The target is a phage distal tail protein from Paeniclostridium sordellii, and the binder is a nanobody. Their interface covers a patch of target loops and short stretches of strand, where hydrophobic side chains lie among acidic and basic ones.

Target sequence: MQIHYYLFSMVKPFEVYFKDRNLRFKCVLNGNSDQPSLRQIRGRLQLSFIGYNIENEVIETITNGVSSKTINGEGNTKVPVVLEITPTIDMIDLKITGLSEDPIIVKNLKGNKTIVINGIEGMVTQDGINKFDDTDMWEFPFLVPGDNLITLSKNTCNIKIKYNPRFI

Starting nanobody: EVQLAESGGGLVEPGGSLRLSCAASGRIFSILFMGWGRQAPGKQRELVATIFSTGNINYVDSVKGRFTISRDNAKNTVYLQMNSLKPEDTAVYYCNAFYFDIDGDFGLSWGQGTQVTVSS

Structure prediction before any mutation:
Amino acid sequence: MQIHYYLFSMVKPFEVYFKDRNLRFKCVLNGNSDQPSLRQIRGRLQLSFIGYNIENEVIETITNGVSSKTINGEGNTKVPVVLEITPTIDMIDLKITGLSEDPIIVKNLKGNKTIVINGIEGMVTQDGINKFDDTDMWEFPFLVPGDNLITLSKNTCNIKIKYNPRFI
Amino acid sequence: EVQLAESGGGLVEPGGSLRLSCAASGRIFSILFMGWGRQAPGKQRELVATIFSTGNINYVDSVKGRFTISRDNAKNTVYLQMNSLKPEDTAVYYCNAFYFDIDGDFGLSWGQGTQVTVSS
């Protein structure tokens, strides 16, 4: 019964690998987060999981000189994104629309220094240093299925938008 | 659908304290993060404090040392302890959650908001 105890002590998301399909999933146990139920009748264990395929990361780019792009979000549900912003010059701010309901404003941008806004882990960093205070945002970034029109207040950045599409 | 219920707002004098709470209910499987945002009159809405399931906590500089976010995972409830309140903290405060539901969908929900007024 060590498997049951070990699984119940896992409060964090975990990876599941289906070797015969060569698929990986990042999953959580499906149930009440505090008290998962187990039924031990005739030695059977029933678990439910929800997750998404992490082997299908999609990277969209907006290159220096471009101030808008339409991204067709793959999948059938909303997903968090990791946003990487590398300005080519020092900038007071950059306003980004289309990755959340409200604009995301990033301040104090330094040329050739990448700011990472990680909507999965809840971090805003530059060179590993917390830069959350250099953002003015209502929500961490996400994409919706279908067209997402991304606009930038300036065209002096290289931007990567990383996400894992999800089908449910 | 997941519902968020805020409480604890009100009128308080400068230097005072309030404790906001927000309970998430409904078909929740797990919560990626909960947090508090605010919108002051004539200003854009902003996140004030967030707490992620990874353990990461964020605050805007204007509230660091005065506000403390915490959560009770058993109750799917987030709290915002607001001390040393200033007139510039006057705003409608909204609770939010980004979560998995029972059906495997990701959801993002906002509460209806609770008014916090700091005036003398």

Residues are numbered sequentially along each chain, without an antibody numbering scheme. At the outset, the nanobody's CDR2 loop hydrogen-bonds to the backbone of target E121 and G122, its framework surrounds target W138, and CDR3 reaches target T77, P80 and R166. All structures and binding effects described here are computed, and none has been checked by experiment. Each round makes one mutation in the parent sequence, meaning the best design so far, and is judged against it.

In CDR1, F29 rests against target V28, L29, N30 and I50. What does F29→Y do?

Result: Predicted binding is essentially unchanged, and F29 stays. The tyrosine makes no lasting contact with the target, which suggests that the original hydrophobic contacts contribute little.

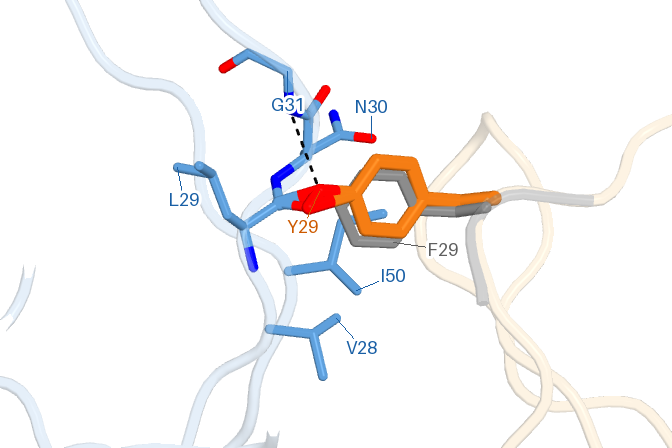
F29→Y near target V28, L29, N30 and I50, with the old side chain in gray, the new one in orange and target residues in blue. Throughout, dashed lines are the polar contacts of just the one model drawn; the text goes by what most predictions agree on, which may be fewer bonds.

T54 in CDR2 lies against target E121 and hydrogen-bonds to its backbone. How does T54→D fare?

Result: The mutation is predicted to destabilize the complex severely and is dropped. No reliable binding arrangement emerges. Aspartate probably suffers twice, lacking threonine's hydrogen-bond donor and placing a negative charge beside a glutamate.

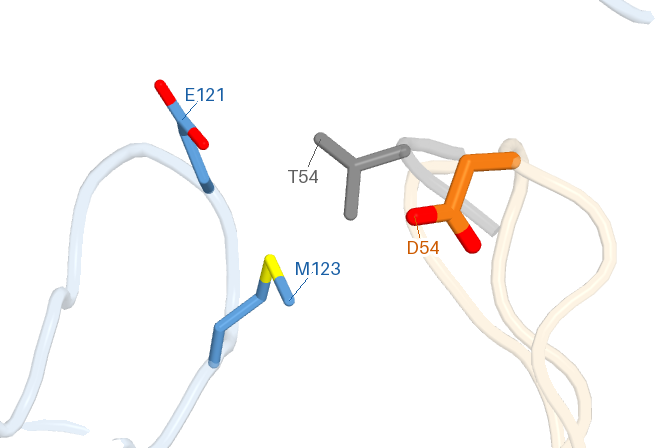
T54→D beside target E121 and M123.

G104 in CDR3 only grazes target I50 and I168. What follows from G104→S?

Result: The variant is predicted to bind about as well as the parent sequence, which is retained. The backbone of S104 hydrogen-bonds to target R166, and binder S30 meets target I50, while binder F29 leaves target V28, L29 and N30. The gains and losses may cancel.

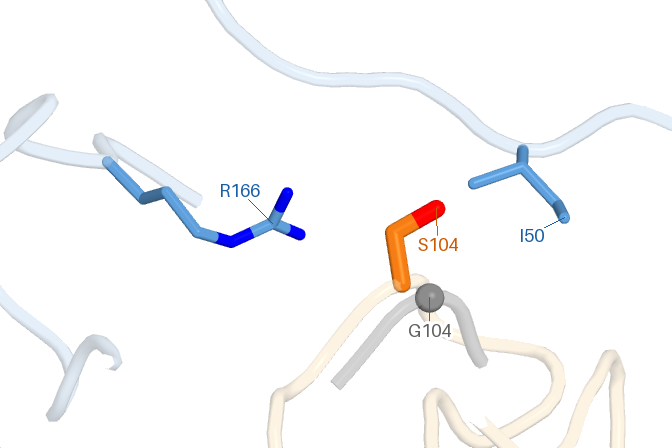
G104→S with target I50 and R166.

Further along CDR3, F106 sits against target P80 and R166. What is the effect of F106→I?

Result: This mutation is predicted to improve binding and enters the parent sequence. Isoleucine keeps the contact with target R166 and exchanges P80 for K78. Its branched hydrocarbon may fit well against the nonpolar stems of the lysine and arginine.

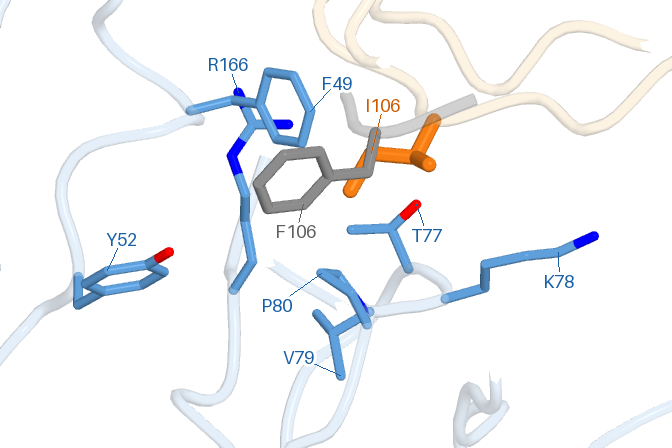
F106→I among target T77, K78, P80 and R166.

With I106 in place, F29 in CDR1 has no persistent partner on the target. What happens with F29→H?

Result: The nanobody is predicted to bind far worse, so phenylalanine remains. The variant cannot be placed on the target with confidence, and lost contacts do not explain why. Since tyrosine is tolerated in the starting design, the loop may need a large aromatic ring to hold its own shape.

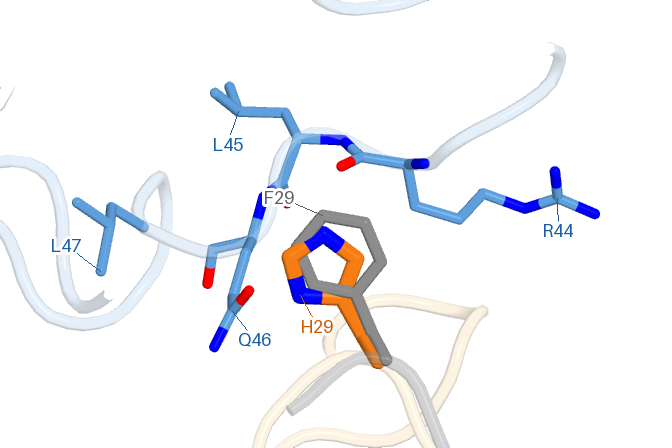
F29→H laid onto the parent's pose, near target R44, L45, Q46 and L47.

I106 in CDR3 now touches target K78 and R166. How does the bulkier I106→W compare?

Result: The predicted stability of the complex hardly changes, and I106 is kept. Tryptophan lies along target K78, V79 and P80, and its backbone hydrogen-bonds to T77. Gains elsewhere include a salt bridge from binder R45 to target E101, but binder L47 and D61 lose their backbone hydrogen bonds to target M137 and D133. Both isoleucine and tryptophan reach target K78, so that contact may matter more than size.

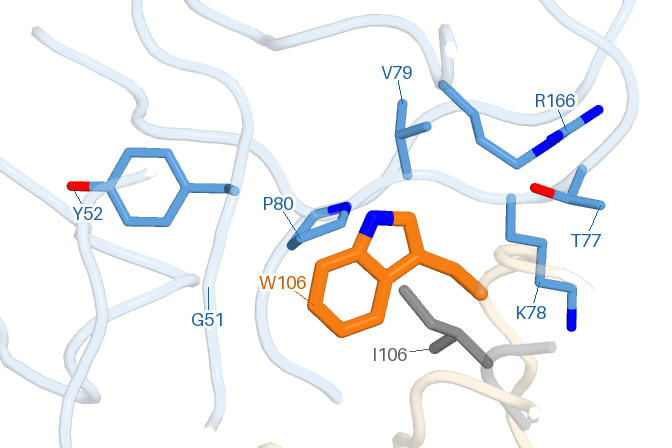
I106→W alongside target T77, K78, V79, P80 and R166.

I102, also in CDR3, makes no sustained contact with the target. What does I102→P bring?

Result: No appreciable change in binding is predicted, and the parent sequence stands. Proline likewise finds no steady partner. The loop seems to accept its restricted backbone without benefiting from it.

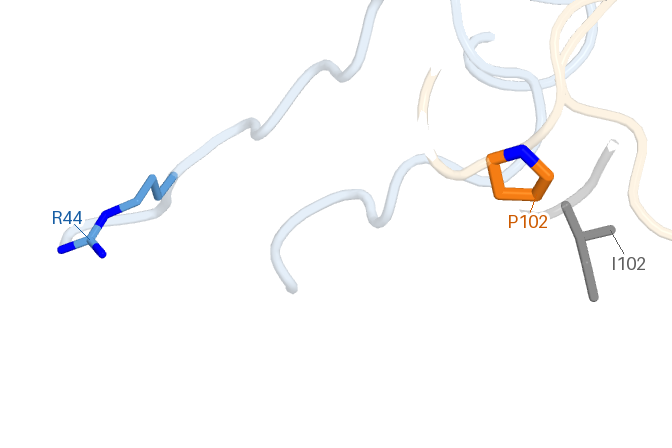
I102→P with target R44.

The ring of F52 in CDR2 nestles against target I120, E121, G122 and F140. What comes of adding a hydroxyl through F52→Y?

Result: The mutation is predicted to impair binding greatly and is discarded. The model gives no trustworthy arrangement for the complex. The ring probably occupies a snug space, with no room or hydrogen-bond partner for an extra polar group.

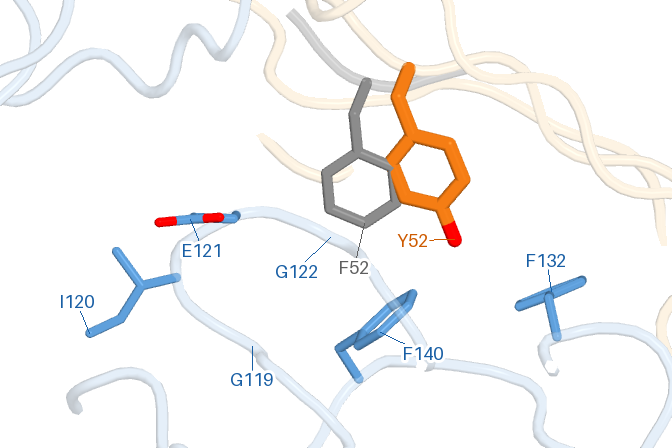
F52→Y amid target I120, E121, G122 and F140.

T54 in CDR2 still touches target E121 and bonds to its backbone. What does a positive charge, T54→K, do here?

Result: This variant is predicted to bind much worse, and threonine stays. Its placement on the target is uncertain. Although lysine could in principle pair with glutamate, its long side chain probably cannot reproduce threonine's close bond to the backbone.

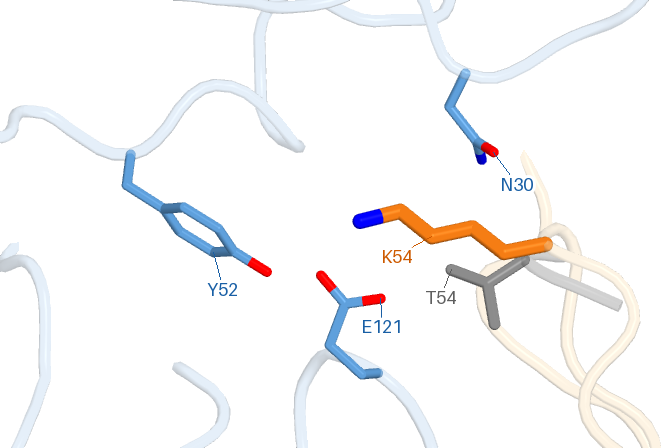
T54→K laid onto the parent's pose, with target N30, Y52 and E121.

At the same contact between binder T54 and target E121, how does T54→Y behave?

Result: Tyrosine is predicted to destabilize the complex sharply and is not adopted. Again no dependable pose is found. Tyrosine has a hydroxyl, but carries it at the far end of a ring. Together, the acidic, basic and aromatic replacements suggest that this position needs a compact hydrogen-bond donor.

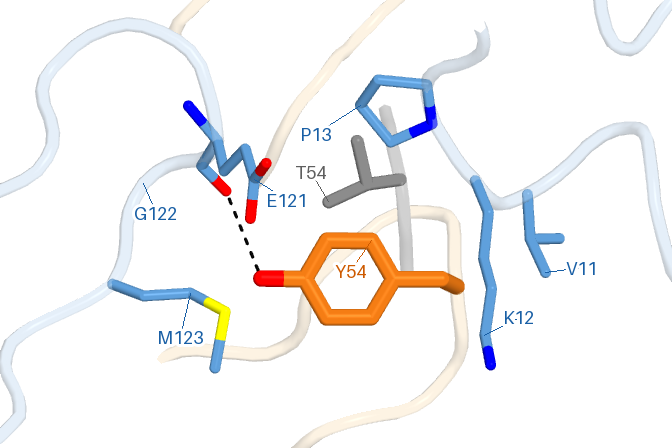
T54→Y near target P13, E121, G122 and M123.

I31 in CDR1 just brushes target N30. What happens when I31→V shortens it?

Result: Predicted binding stays level, so the parent sequence keeps isoleucine. Valine has no regular contact with the target, and removing one carbon from so peripheral a residue probably costs little.

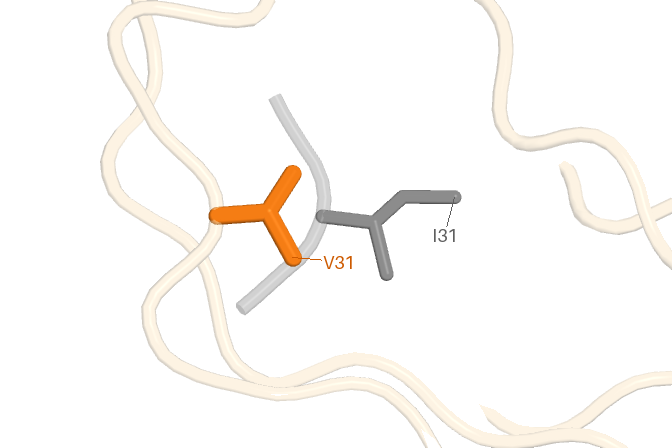
I31→V, with no target residue close enough to draw.

In the current parent sequence, the backbone of G104 in CDR3 hydrogen-bonds to target R166. What is the effect of G104→A?

Result: Alanine is predicted to impair binding, and glycine is retained. The hydrogen bond survives and a contact with target I168 appears, so the contacts do not account for the loss. Nor is glycine clearly essential, since serine is tolerated here in the starting design.

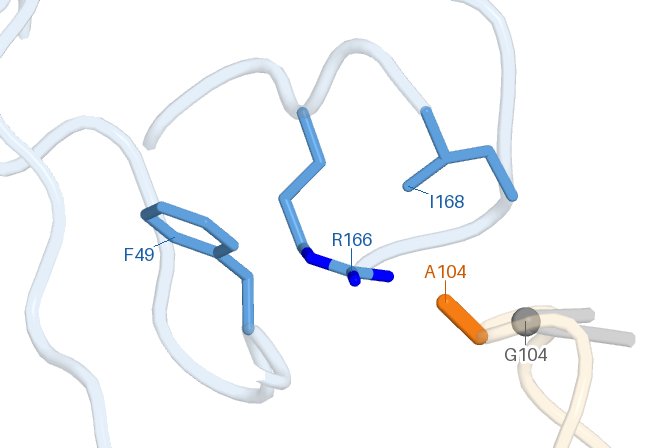
G104→A beside target F49, R166 and I168.

N58 in CDR2 hydrogen-bonds to the backbone of target G122 and leans on target F132. How does N58→F turn out?

Result: The nanobody is predicted to bind far worse, and the mutation is set aside. No well-defined complex is obtained. Phenylalanine might seem a natural neighbor for target F132, but it cannot supply the amide's hydrogen bond and may be too bulky.

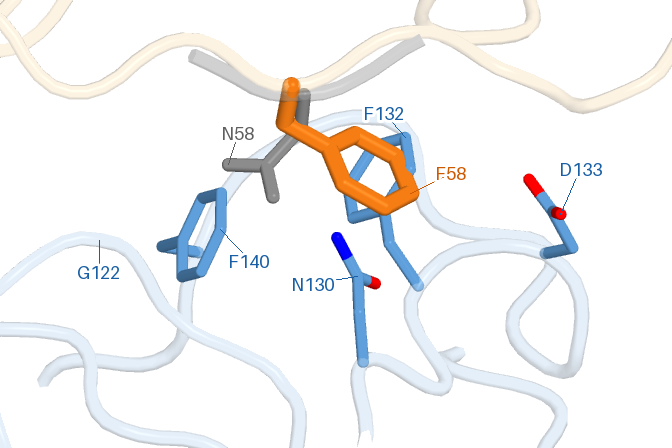
N58→F laid onto the parent's pose, near target G122, F132, D133 and F140.

S30 in CDR1 has only a glancing contact with target F49. What does S30→Q change?

Result: The longer side chain is predicted to destabilize the complex, so serine stays. Glutamine merely skims target V11, P13 and V28, while binder L47 loses its backbone hydrogen bond to target M137 and its contact with F140. The cost may therefore arise indirectly, in the framework.

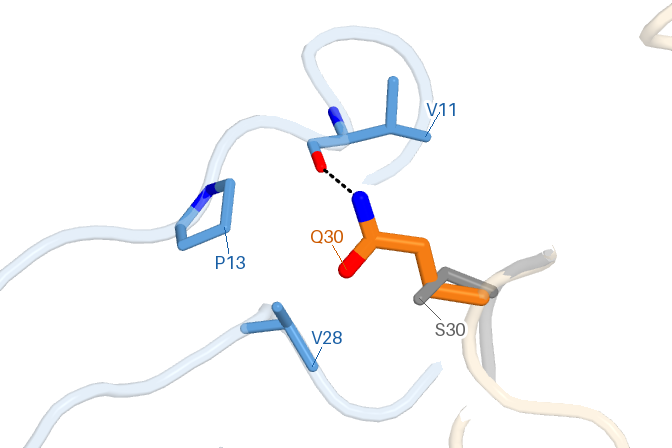
S30→Q with the old binder laid onto the new pose, near target V11, P13 and V28.

Y59 in CDR2 lies at the fringe of target F132. What follows from Y59→W?

Result: This variant is predicted to bind worse and is not carried forward. Tryptophan makes only faint contact with target F132 and D133, and the nanobody shifts. Binder E46 comes close to the similarly charged target D136, while binder T54 and F100 lose their packing against target E121 and R166. The larger ring may disturb the fit while adding little of its own.

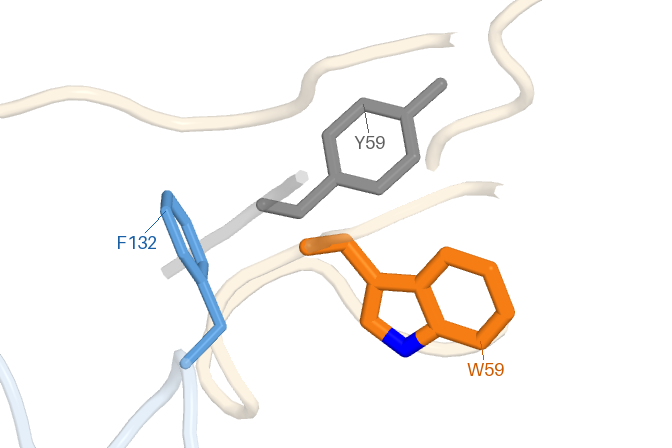
Y59→W next to target F132.

F100 in CDR3 rests against target R166. What happens when F100→E replaces the ring with an acid?

Result: Glutamate is predicted to stabilize the complex and joins I106 in the parent sequence. It forms salt bridges with target K26 and R166. The nanobody also repositions, and the backbone of its I106 gains a hydrogen bond to target T77. This basic patch appears better served by an opposite charge than by an aromatic ring.

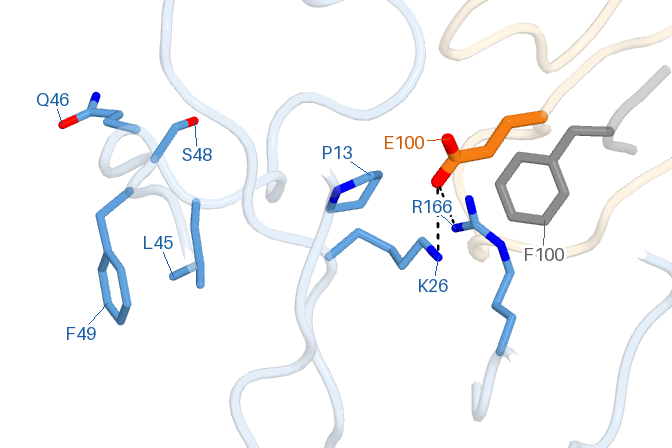
F100→E with target P13, K26, F49 and R166.

Nearby in CDR3, F98 contacts target K78, P80 and F142. How does F98→W fare?

Result: The mutation is predicted to impair binding, and F98 remains. Tryptophan touches the same target residues, so the contacts offer no clear explanation. Phenylalanine may already fill the available space.

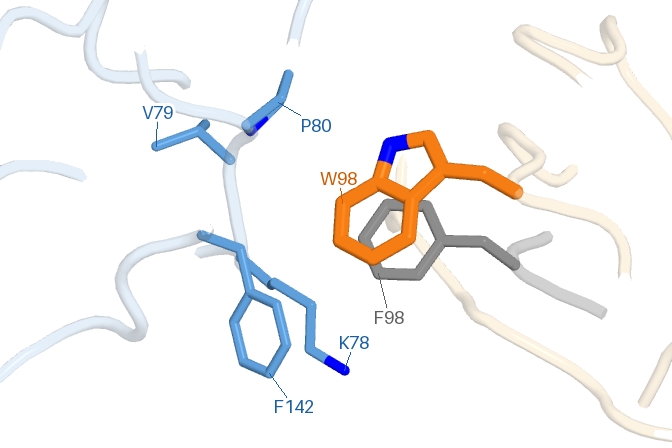
F98→W against target K78, V79, P80 and F142.

F33 in CDR1 has no consistent contact with the target. What does the added hydroxyl of F33→Y do?

Result: The nanobody is predicted to bind far better, and the mutation is kept. Y33 lies against target F140 and hydrogen-bonds to its backbone. The hydroxyl probably bridges a gap to a polar group that phenylalanine cannot engage, settling the ring against the target.

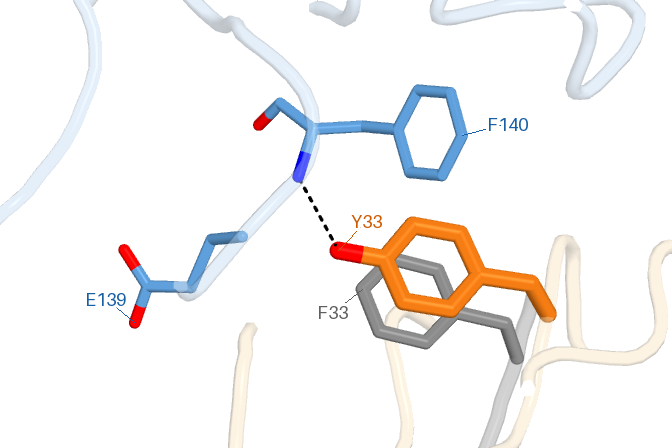
F33→Y beside target E139 and F140.

The best design overall combines F33→Y, F100→E and F106→I. Its interface is modeled with confidence, and it is predicted to bind far better than the starting nanobody.

Final nanobody: EVQLAESGGGLVEPGGSLRLSCAASGRIFSILYMGWGRQAPGKQRELVATIFSTGNINYVDSVKGRFTISRDNAKNTVYLQMNSLKPEDTAVYYCNAFYEDIDGDIGLSWGQGTQVTVSS

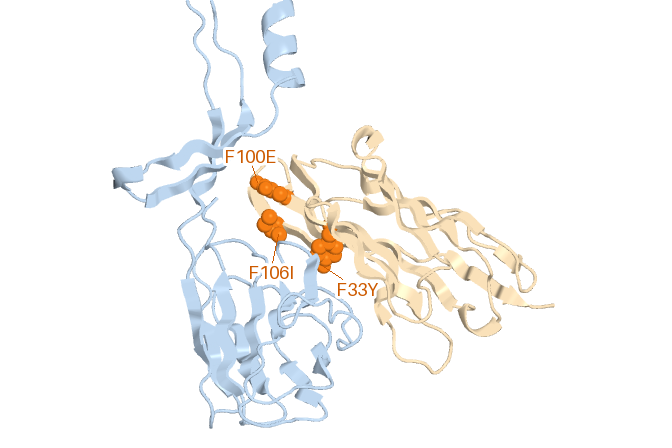
The whole final complex, with the target in pale blue, the binder in pale orange and the side chains from F33→Y, F100→E and F106→I as orange spheres.

What, then, does this target want from a binder?

The predictions favor well-placed hydrogen bonds to the target's backbone. Binder Y33 supplies one to target F140, binder T54 and N56 bond to target E121, and binder N58 bonds to target G122. Position 33 is best served by tyrosine and positions 54 and 58 by compact polar side chains, whereas position 52 prefers phenylalanine. The same added hydroxyl thus has opposite predicted effects at 33 and 52.

In CDR3, the predictions favor an acid at 100 to pair with target K26 and R166, phenylalanine at 98 against target P80 and F142, and a hydrophobic residue at 106 that reaches target K78. The framework completes the modeled interface: binder R45, L47 and W110 surround target W138, R45 pairs with target E101 and D102, and binder K64 pairs with target D133. No round tests these framework positions directly.

The changes to avoid, according to the predictions, are charged or bulky residues at binder position 54, tyrosine at 52, phenylalanine at 58 and histidine at 29. Tryptophan at 59 or 98, glutamine at 30 and alanine at 104 carry smaller but clear predicted costs, so a larger side chain is no advantage in itself.